Engineer: The target is molybdopterin-guanine dinucleotide biosynthesis protein B from Larsenimonas rhizosphaerae: MPHDSSPAPVVTLGISGFSNSGKTTLIEAMVSRMAGPSCIVVVIKHSHHHVVPFQPGSDSERFRSAGASDVLLSAANGLEQQGQWCPGVLPTLKELLNYAGKSAPDLVLLEGFKDVAGLPRLWLHRGNHLPSEQEEAYLARSLAVVTDYPALFPALTRLPLDNPDEVARWVQLWRAGFTSTNE

The starting minibinder is: METKIEKLEKAVAKALEELAKKGSPYAKKMAEDFEKLVEKGKTMEKDEYIDELQDLLNDLERQLKQ

Predicted complex (target, then binder):
């Protein structure tokens, strides 16, 4: 078998869905279950508008308190990373992934980023309503739907929105496929 | 009867007015963010526009709690 000298890519997973679908709560719960000496987790979030850096109760604070090694918040007015605010720094996703690499993460979680091509993702759907045509397009590109109404999605891999332990376990098994392949 | 979009737009506008009354240095810039979002919303899918309005409102409400 030919030798593969390429470094293993950083495992990156999107956690996507519309607002109030439970993304922040799910990521917080996943980080609290997965982060530790054997799994370094970085979270990346993008905001389309100006934010107050280090706002109490912010998503960044919640992810860091849950155990993320770093939380990168890219907003219209700057970048928060490694507990520091960098006003006017407006990185691309590629640059954000490079910054995340400083923590040598085993997993990078991207909150949102619905339109990133080729990004493996979980899609969150809350509530007993049929997906719109646009939501169906997002679902078609997703590894699984995380939902409280699995009957709406009989053709998809379904994970329980109300059982984040099961979601975290699923992600750990999914992630392990990359680790065990590369020793 | 008000739509979900109209309710959200009113809530954002109210939150921005309250933030400005408190003298927040972010009030003007976030009002500009809202104006840009409303203009973009004319050509956005409705679910996307609702999503961005809700995200902005959540951040504004967080700031108002201090």
């Amino acid at each position: 078998m030919p030798h593969d000298s390429s470094p293993a890519p950083v495992v990156t997973l999107g956690i996507s869905g519309f607002s109030n679908s439970g993304k922040t709560t799910l990521i917080e719960a996943m980080v609290s279950r997965m982060a530790g000496p054997s799994c370094i987790v970085v979270v990346i979030k993008h905001s389309h508008h100006h934010v107050v850096p280090f706002q109490p109760g912010s998503d960044s604070e919640r992810f860091r308190s849950a155990g993320a090694s770093d939380v990168l918040l890219s907003a219209a007015n700057g970048l928060e990373q490694q507990g520091q605010w960098c006003p006017g720094v407006l990185p691309t996703l590629k640059e954000l992934l490079n910054y995340a690499g400083k923590s040598a993460p085993d997993l990078v979680l991207l909150e949102g980023f619905k339109d990133v091509a080729g990004l493996p993702r979980l899609w969150l759907h809350r509530g007993n309503h049929l997906p719109s045509e646009q939501e169906e397009a997002y679902l078609a590109r997703s590894l699984a739907v995380v939902t409280d109404y699995p009957a709406l999605f009989p053709a998809l891999t379904r994970l329980p929105l109300d059982n984040p332990d099961e979601v975290a376990r699923w992600v750990q098994l999914w992630r392990a496929g990359f680790t065990s392949t590369n020793e | 009867m008000e739509t979900k979009i109209e309710k959200l737009e009113k809530a954002v506008a109210k939150a921005l007015e309250e933030l400005a009354k408190k003298g927040s240095p972010y009030a003007k810039k976030m009002a500009e963010d809202f104006e840009k979002l409303v203009e973009k919303g004319k050509t956005m899918e409705k679910d996307e526009y609702i999503d961005e309005l809700q995200d902005l409102l959540n951040d504004l409400e967080r700031q108002l709690k201090q």

Analyst: All structures and binding effects here are computed rather than measured, and may be mistaken.

Engineer: Relative to the starting binder, our first reference, is Asp33Pro/Asp55Tyr predicted to bind tighter or looser?

Analyst: Far looser, with no reliable pose predicted. In the reference, binder Asp33 rests against target His49 and His50 and hydrogen-bonds to the latter's backbone and side chain, while binder Asp55 bonds to target His49. Proline may distort the binder's second helix, and tyrosine may be too bulky, but their effects can't be separated.

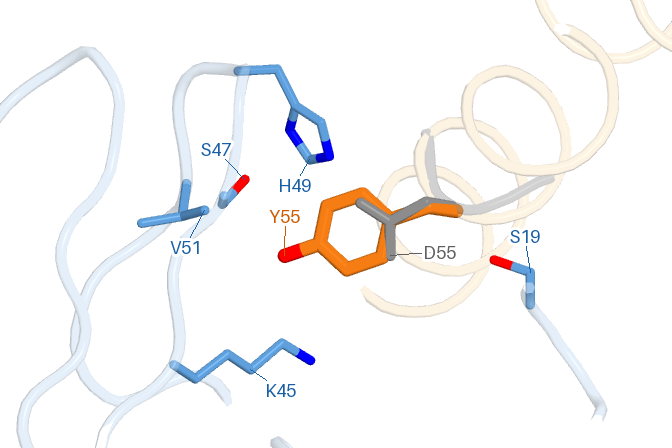
Asp55Tyr, with the mutant laid onto the reference pose, showing the old side chain in gray, the new in orange, and target residues including Ser19, Ser47 and His49 in blue. Dashes in these pictures mark polar contacts in a single prediction; the text follows the consensus of the predictions, so the two can differ.

Engineer: Does Asp55Thr alone help or hurt?

Analyst: It hurts predicted binding badly, leaving no convincing pose. Threonine is uncharged, branches close to the backbone and favors helices only weakly, so it plausibly cannot reproduce the aspartate's hydrogen bond from the third helix to target His49.

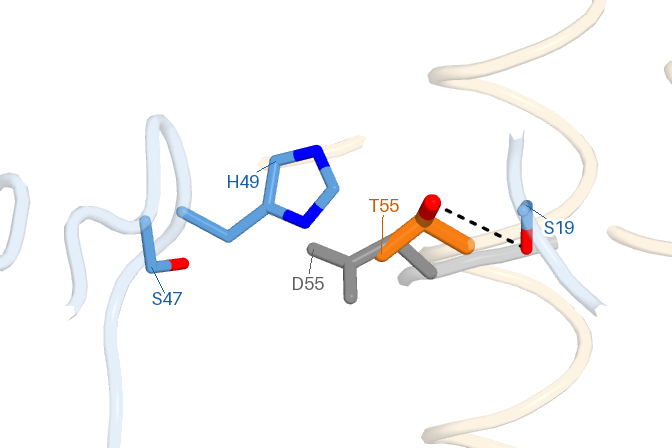
Asp55Thr beside target Ser19, Ser47 and His49.

Engineer: Does Glu48Thr/Arg62Asp retain less affinity than the reference?

Analyst: No, its predicted affinity is about the same, and the reference stays. Binder Thr48 keeps a hydrogen bond to target Gln134 but gives up the glutamate's salt bridge with Lys114 and bond to Tyr138. Binder Asp62 only grazes target Gln55, where arginine had a backbone hydrogen bond. Those interactions appear dispensable in this combination.

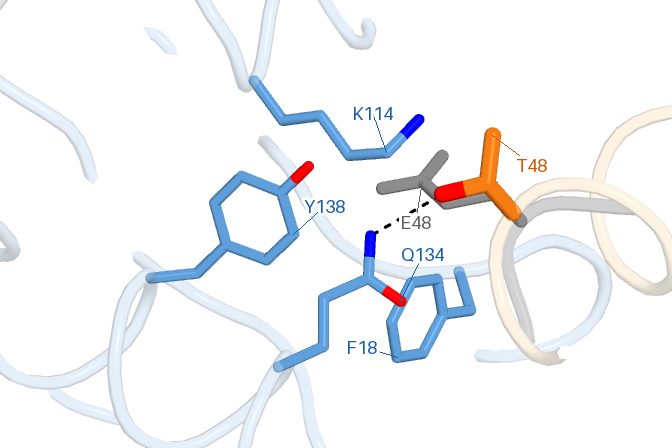
Glu48Thr with target Phe18, Lys114, Gln134 and Tyr138.

Engineer: Is Met30Ser a tighter or a looser binder?

Analyst: Looser, by prediction. Met30, in the binder's second helix, only brushes target His49 and His50. Serine makes no lasting contact, and binder Asp59 stops packing against target His49. Methionine's bulk may support the helices that present the binding residues.

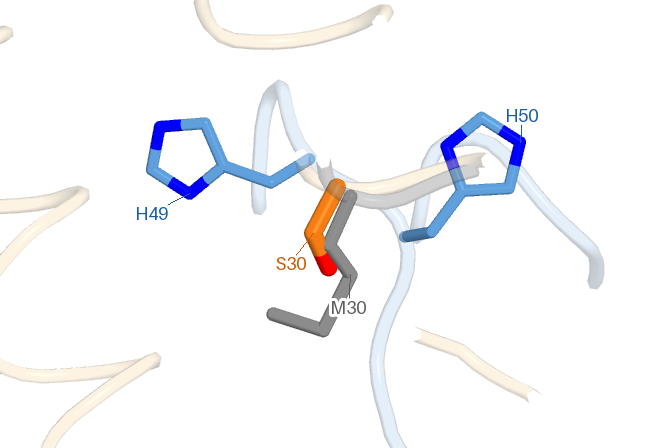
Met30Ser near target His49 and His50.

Engineer: Does Tyr26Ala/Glu45Arg help or hurt?

Analyst: It hurts modelled binding, and the binder sits differently. Binder Tyr26 covers a hydrophobic stretch of target loop, Val51, Val52 and Pro53, which alanine no longer engages. Binder position 45 moves from target Gln134 to His129. Losing the aromatic ring is a plausible cause, though the arginine may contribute.

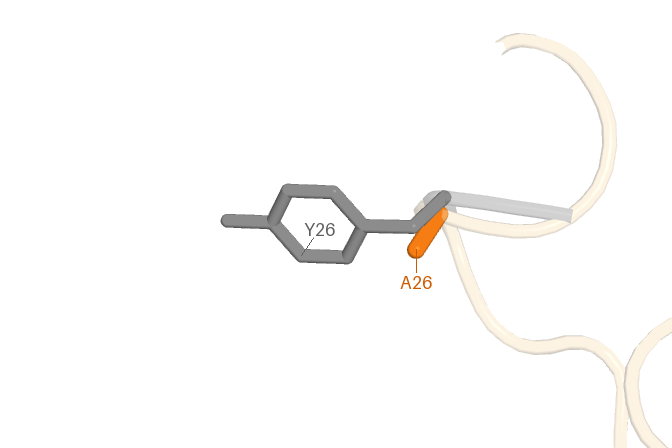
Tyr26Ala, with the old binder laid onto the new pose and no target residue near enough to draw.

Engineer: Does Met30Pro retain less affinity than the reference?

Analyst: Yes, far less is predicted. Methionine's light touch on target His49 and His50 gives way to a complex that can't be placed reliably. Proline lacks the backbone hydrogen a helix needs, so it probably disrupts the segment carrying binder Tyr26 and Asp33.

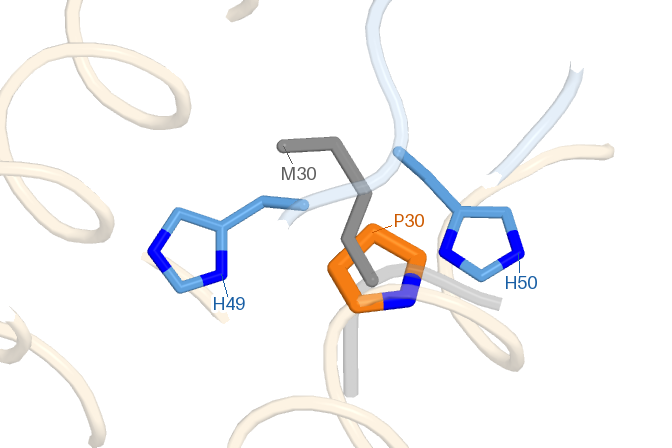
Met30Pro alongside target His49 and His50.

Engineer: Is Glu45Pro/Gln66Asn tighter or looser than the reference?

Analyst: Tighter in the prediction, so it becomes the reference. The binder's terminal Asn66 settles against target Gln55, which glutamine only skimmed. Binder Pro45 touches target Gln134 more lightly than glutamate did, and binder Glu48 gains packing against target Tyr138. This proline sits in a loop, where stiffness may steady the start of the third helix, but either mutation could account for the gain.

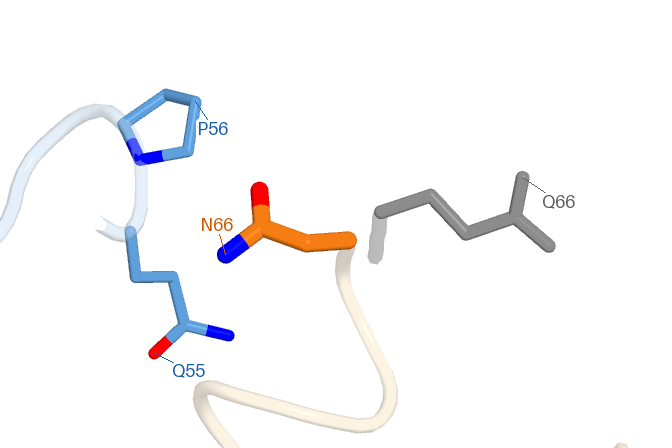
Gln66Asn with target Gln55 and Pro56.

Engineer: Does adding Glu48Leu/Glu52Val help or hurt?

Analyst: It hurts greatly, and no dependable pose is predicted. Binder Glu48 had polar bonds with target Lys114, Gln134 and Tyr138, while binder Glu52 lightly touched target His48. Threonine was tolerated at 48, so the lost salt bridge seems an insufficient explanation. Two hydrophobic side chains may suit this polar surface poorly, or valine may weaken the helix.

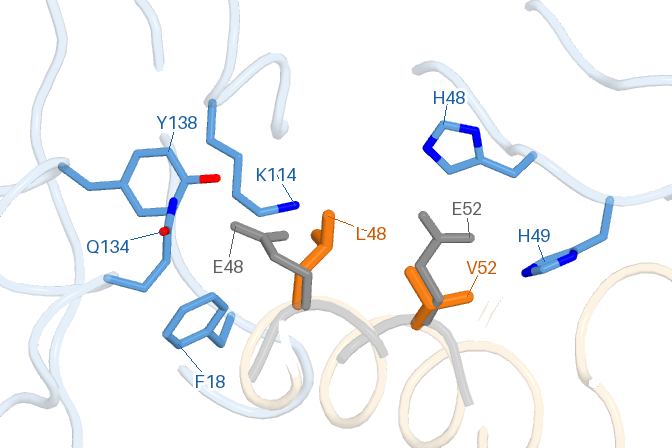
Glu48Leu/Glu52Val laid onto the reference pose, with target residues including His48, Lys114, Gln134 and Tyr138.

Engineer: Does Lys29Ala retain less affinity?

Analyst: No, it is predicted to hold more, and it is carried forward. Both lysine and alanine at binder position 29 lie against target His50, so the contacts don't explain the gain. Alanine may stabilize the second helix while preserving that packing.

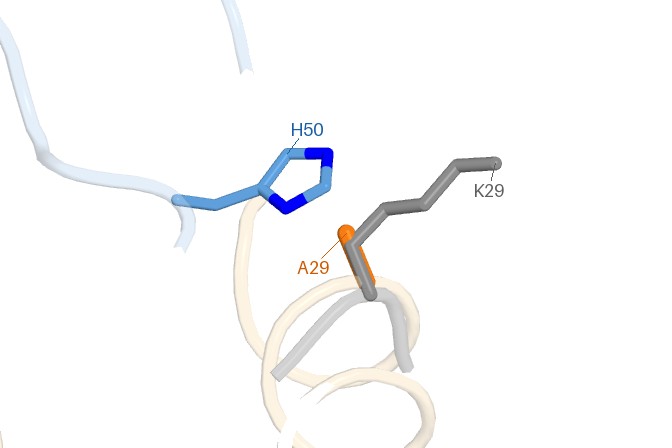
Lys29Ala next to target His50.

Engineer: Against this new reference, is Tyr26Leu/Asp51Tyr tighter or looser?

Analyst: Much looser, as modelled. Binder Asp51 had hydrogen bonds with target Ser19 and a salt bridge with Lys114; tyrosine abandons these for target Asn20 and Lys23. Binder Asp47 and Glu48 also lose their bonds to target Ser132 and Tyr138. Binder Leu26 still reaches target Val51 and Val52 but trades Pro53 for His50. The disrupted polar network looks costly, though neither mutation is isolated.

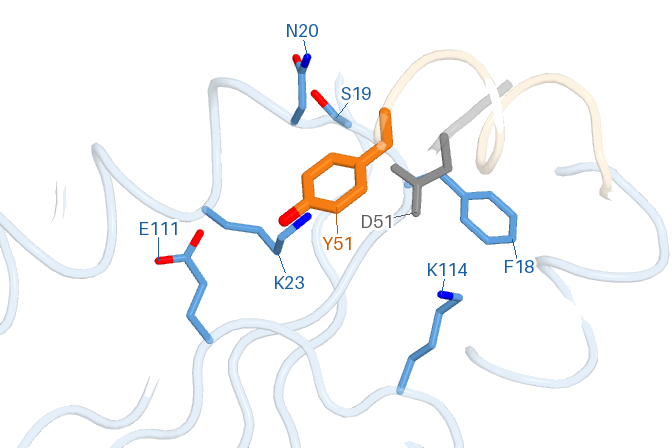
Asp51Tyr among target residues including Ser19, Asn20, Lys23 and Lys114.

Engineer: Does Asp51Leu/Arg62Glu help or hurt?

Analyst: It hurts predicted binding severely, with no trustworthy pose. Leucine at binder position 51 cannot supply the carboxylate that engaged target Ser19 and Lys114. Binder Arg62, which lay against target Gln55, also reverses charge. An acid there was tolerated in an earlier pair, which points tentatively to position 51.

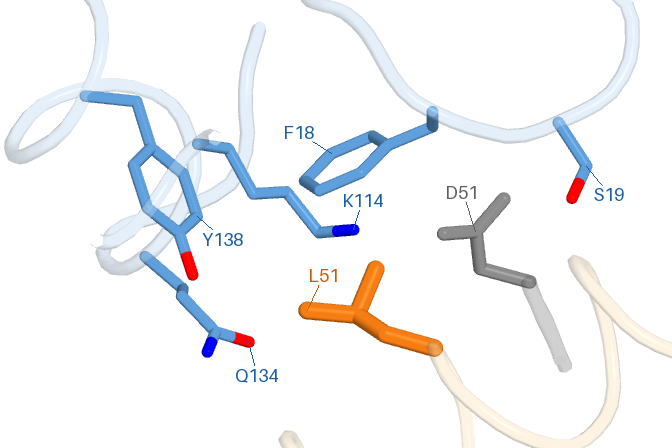
Asp51Leu with target residues including Phe18, Ser19 and Lys114.

Engineer: Does Lys22Arg/Gln63Val retain less affinity than the reference?

Analyst: No, its computed affinity is higher, making it the new reference. Binder position 22, in the first helix, has no consistent target contact either way. Binder Val63 meets target Val52 and Gln55, as glutamine did. A compact hydrophobic group may match the target's valine better, although an indirect contribution from arginine remains possible.

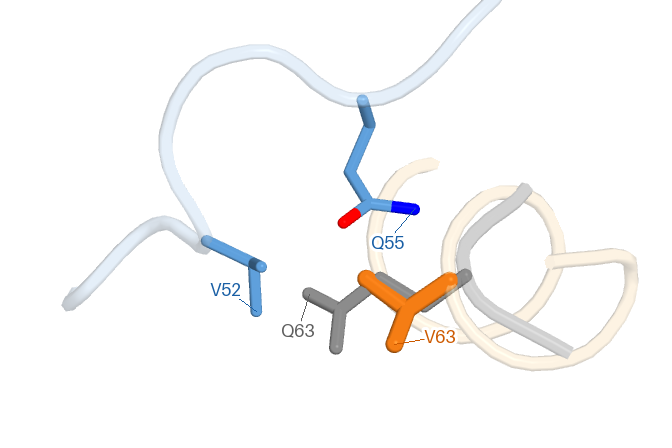
Gln63Val beside target Val52 and Gln55.

Engineer: Is Glu52Ile/Val63Lys tighter or looser?

Analyst: Far looser in the prediction, which finds no credible placement. Binder Glu52 rested against target His48, and binder Val63 against target Val52 and Gln55. The pair removes a charge beside a histidine and adds one beside a hydrophobic residue, and either mismatch could be responsible.

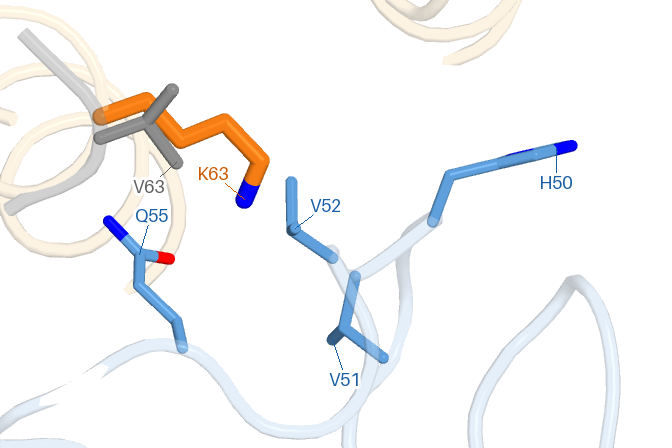
Val63Lys with target His50, Val51, Val52 and Gln55.

Engineer: Does Asp33Arg/Glu52Arg help or hurt?

Analyst: It is predicted to hurt a great deal, and the pose becomes uncertain. Both binder acids faced the target's histidine run, Glu52 at His48 and Asp33 at His49 and His50. Arginine is long and positive, and its side chain cannot accept hydrogen bonds as aspartate's does, so size and chemistry may both count against this pair.

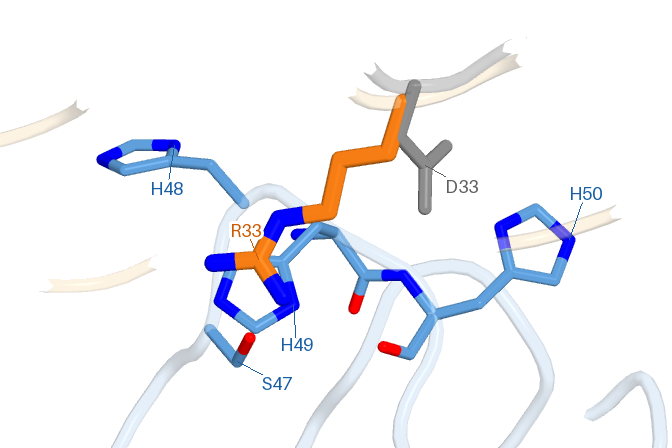
Asp33Arg laid onto the reference pose, with target Ser47, His48, His49 and His50.

Engineer: Does Met30Phe/Asp51Asn retain less affinity?

Analyst: Yes, much less is expected. Binder Asn51 keeps contact with target Phe18 and a bond to the Ser19 backbone, but loses the other Ser19 bonds and the Lys114 salt bridge. Binder Phe30 presses against target His50 and Val52, while binder Asp55 loses its bond to target His49. New hydrogen bonds to target His48 and Ser19 evidently don't compensate. The missing charge, the larger ring or both could be the cause.

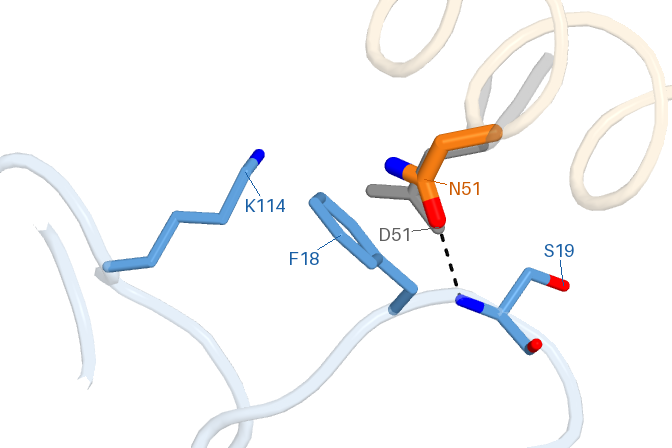
Asp51Asn near target Phe18, Ser19 and Lys114.

Engineer: Is Asp33Glu tighter or looser than the reference?

Analyst: Looser, as computed. Glutamate keeps the same packing against target His49 and His50 and the same bonds to His50, so the local contacts give no explanation. Its extra length may nudge the binder: among other shifts, binder Asp47 loses its packing against target Phe18.

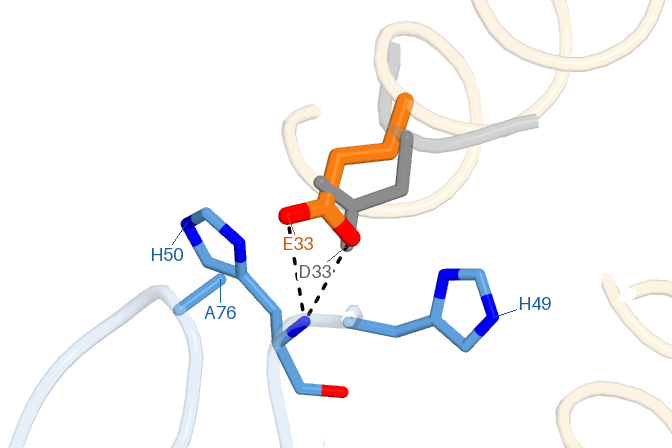
Asp33Glu with target His49, His50 and Ala76.

Engineer: Does Val63Ser help or hurt?

Analyst: It hurts predicted affinity. Serine hardly reaches target Val52 and Gln55, where the binder's valine sat snugly. This single mutation suggests that position 63 benefits from nonpolar bulk.

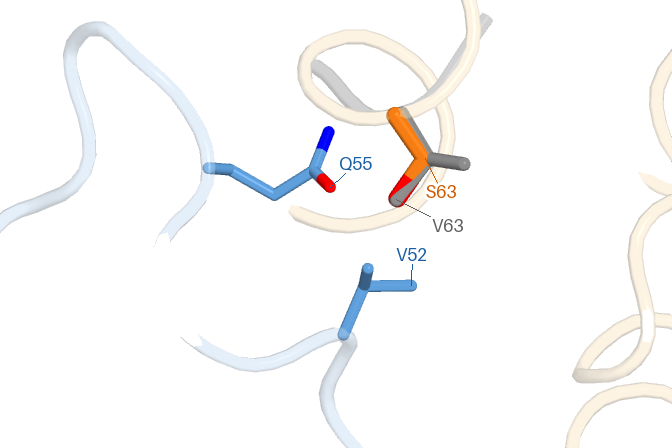
Val63Ser alongside target Val52 and Gln55.

Engineer: Which design comes out best overall?

Analyst: The one carrying Lys22Arg/Lys29Ala/Glu45Pro/Gln63Val/Gln66Asn, which is predicted to bind far better than the start and has a confidently modelled interface: METKIEKLEKAVAKALEELAKRGSPYAKAMAEDFEKLVEKGKTMPKDEYIDELQDLLNDLERVLKN

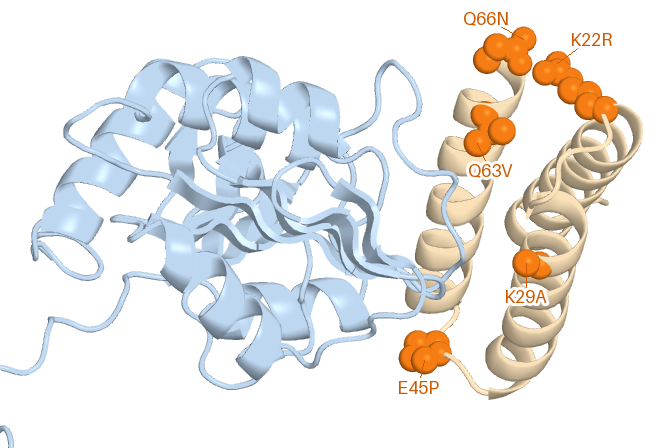
The whole final complex, with the target in pale blue, the binder in pale orange and the side chains that differ from the start as orange spheres.

Engineer: What does this target want from a binder?

Analyst: The predictions favor short acidic side chains, presented by the second and third helices to the target's loops. Binder Asp33 bonds to target His50, and even glutamate does worse there. Binder Asp55 bonds to target His49, and threonine is a very poor substitute. Binder Asp51 links target Ser19 and Lys114; every mutant replacing it fares far worse, though each carries a second mutation. The same caveat applies to keeping binder Glu52 beside target His48.

Next to this polar center, they favor hydrophobic packing, with binder Tyr26 over target Val51 through Pro53, binder Val63 against target Val52, and binder Met30 in apparent support. Alanine suits binder position 29, and Pro45 and Asn66 are favored as a pair outside the helices. Binder positions 48 and 62 tolerate at least one other polar combination.

The predictions argue against proline in the second helix, shrinking binder positions 30 or 63 to serine, and placing hydrophobic or positive side chains where the binder's acids face the target's histidines, Ser19 and Lys114.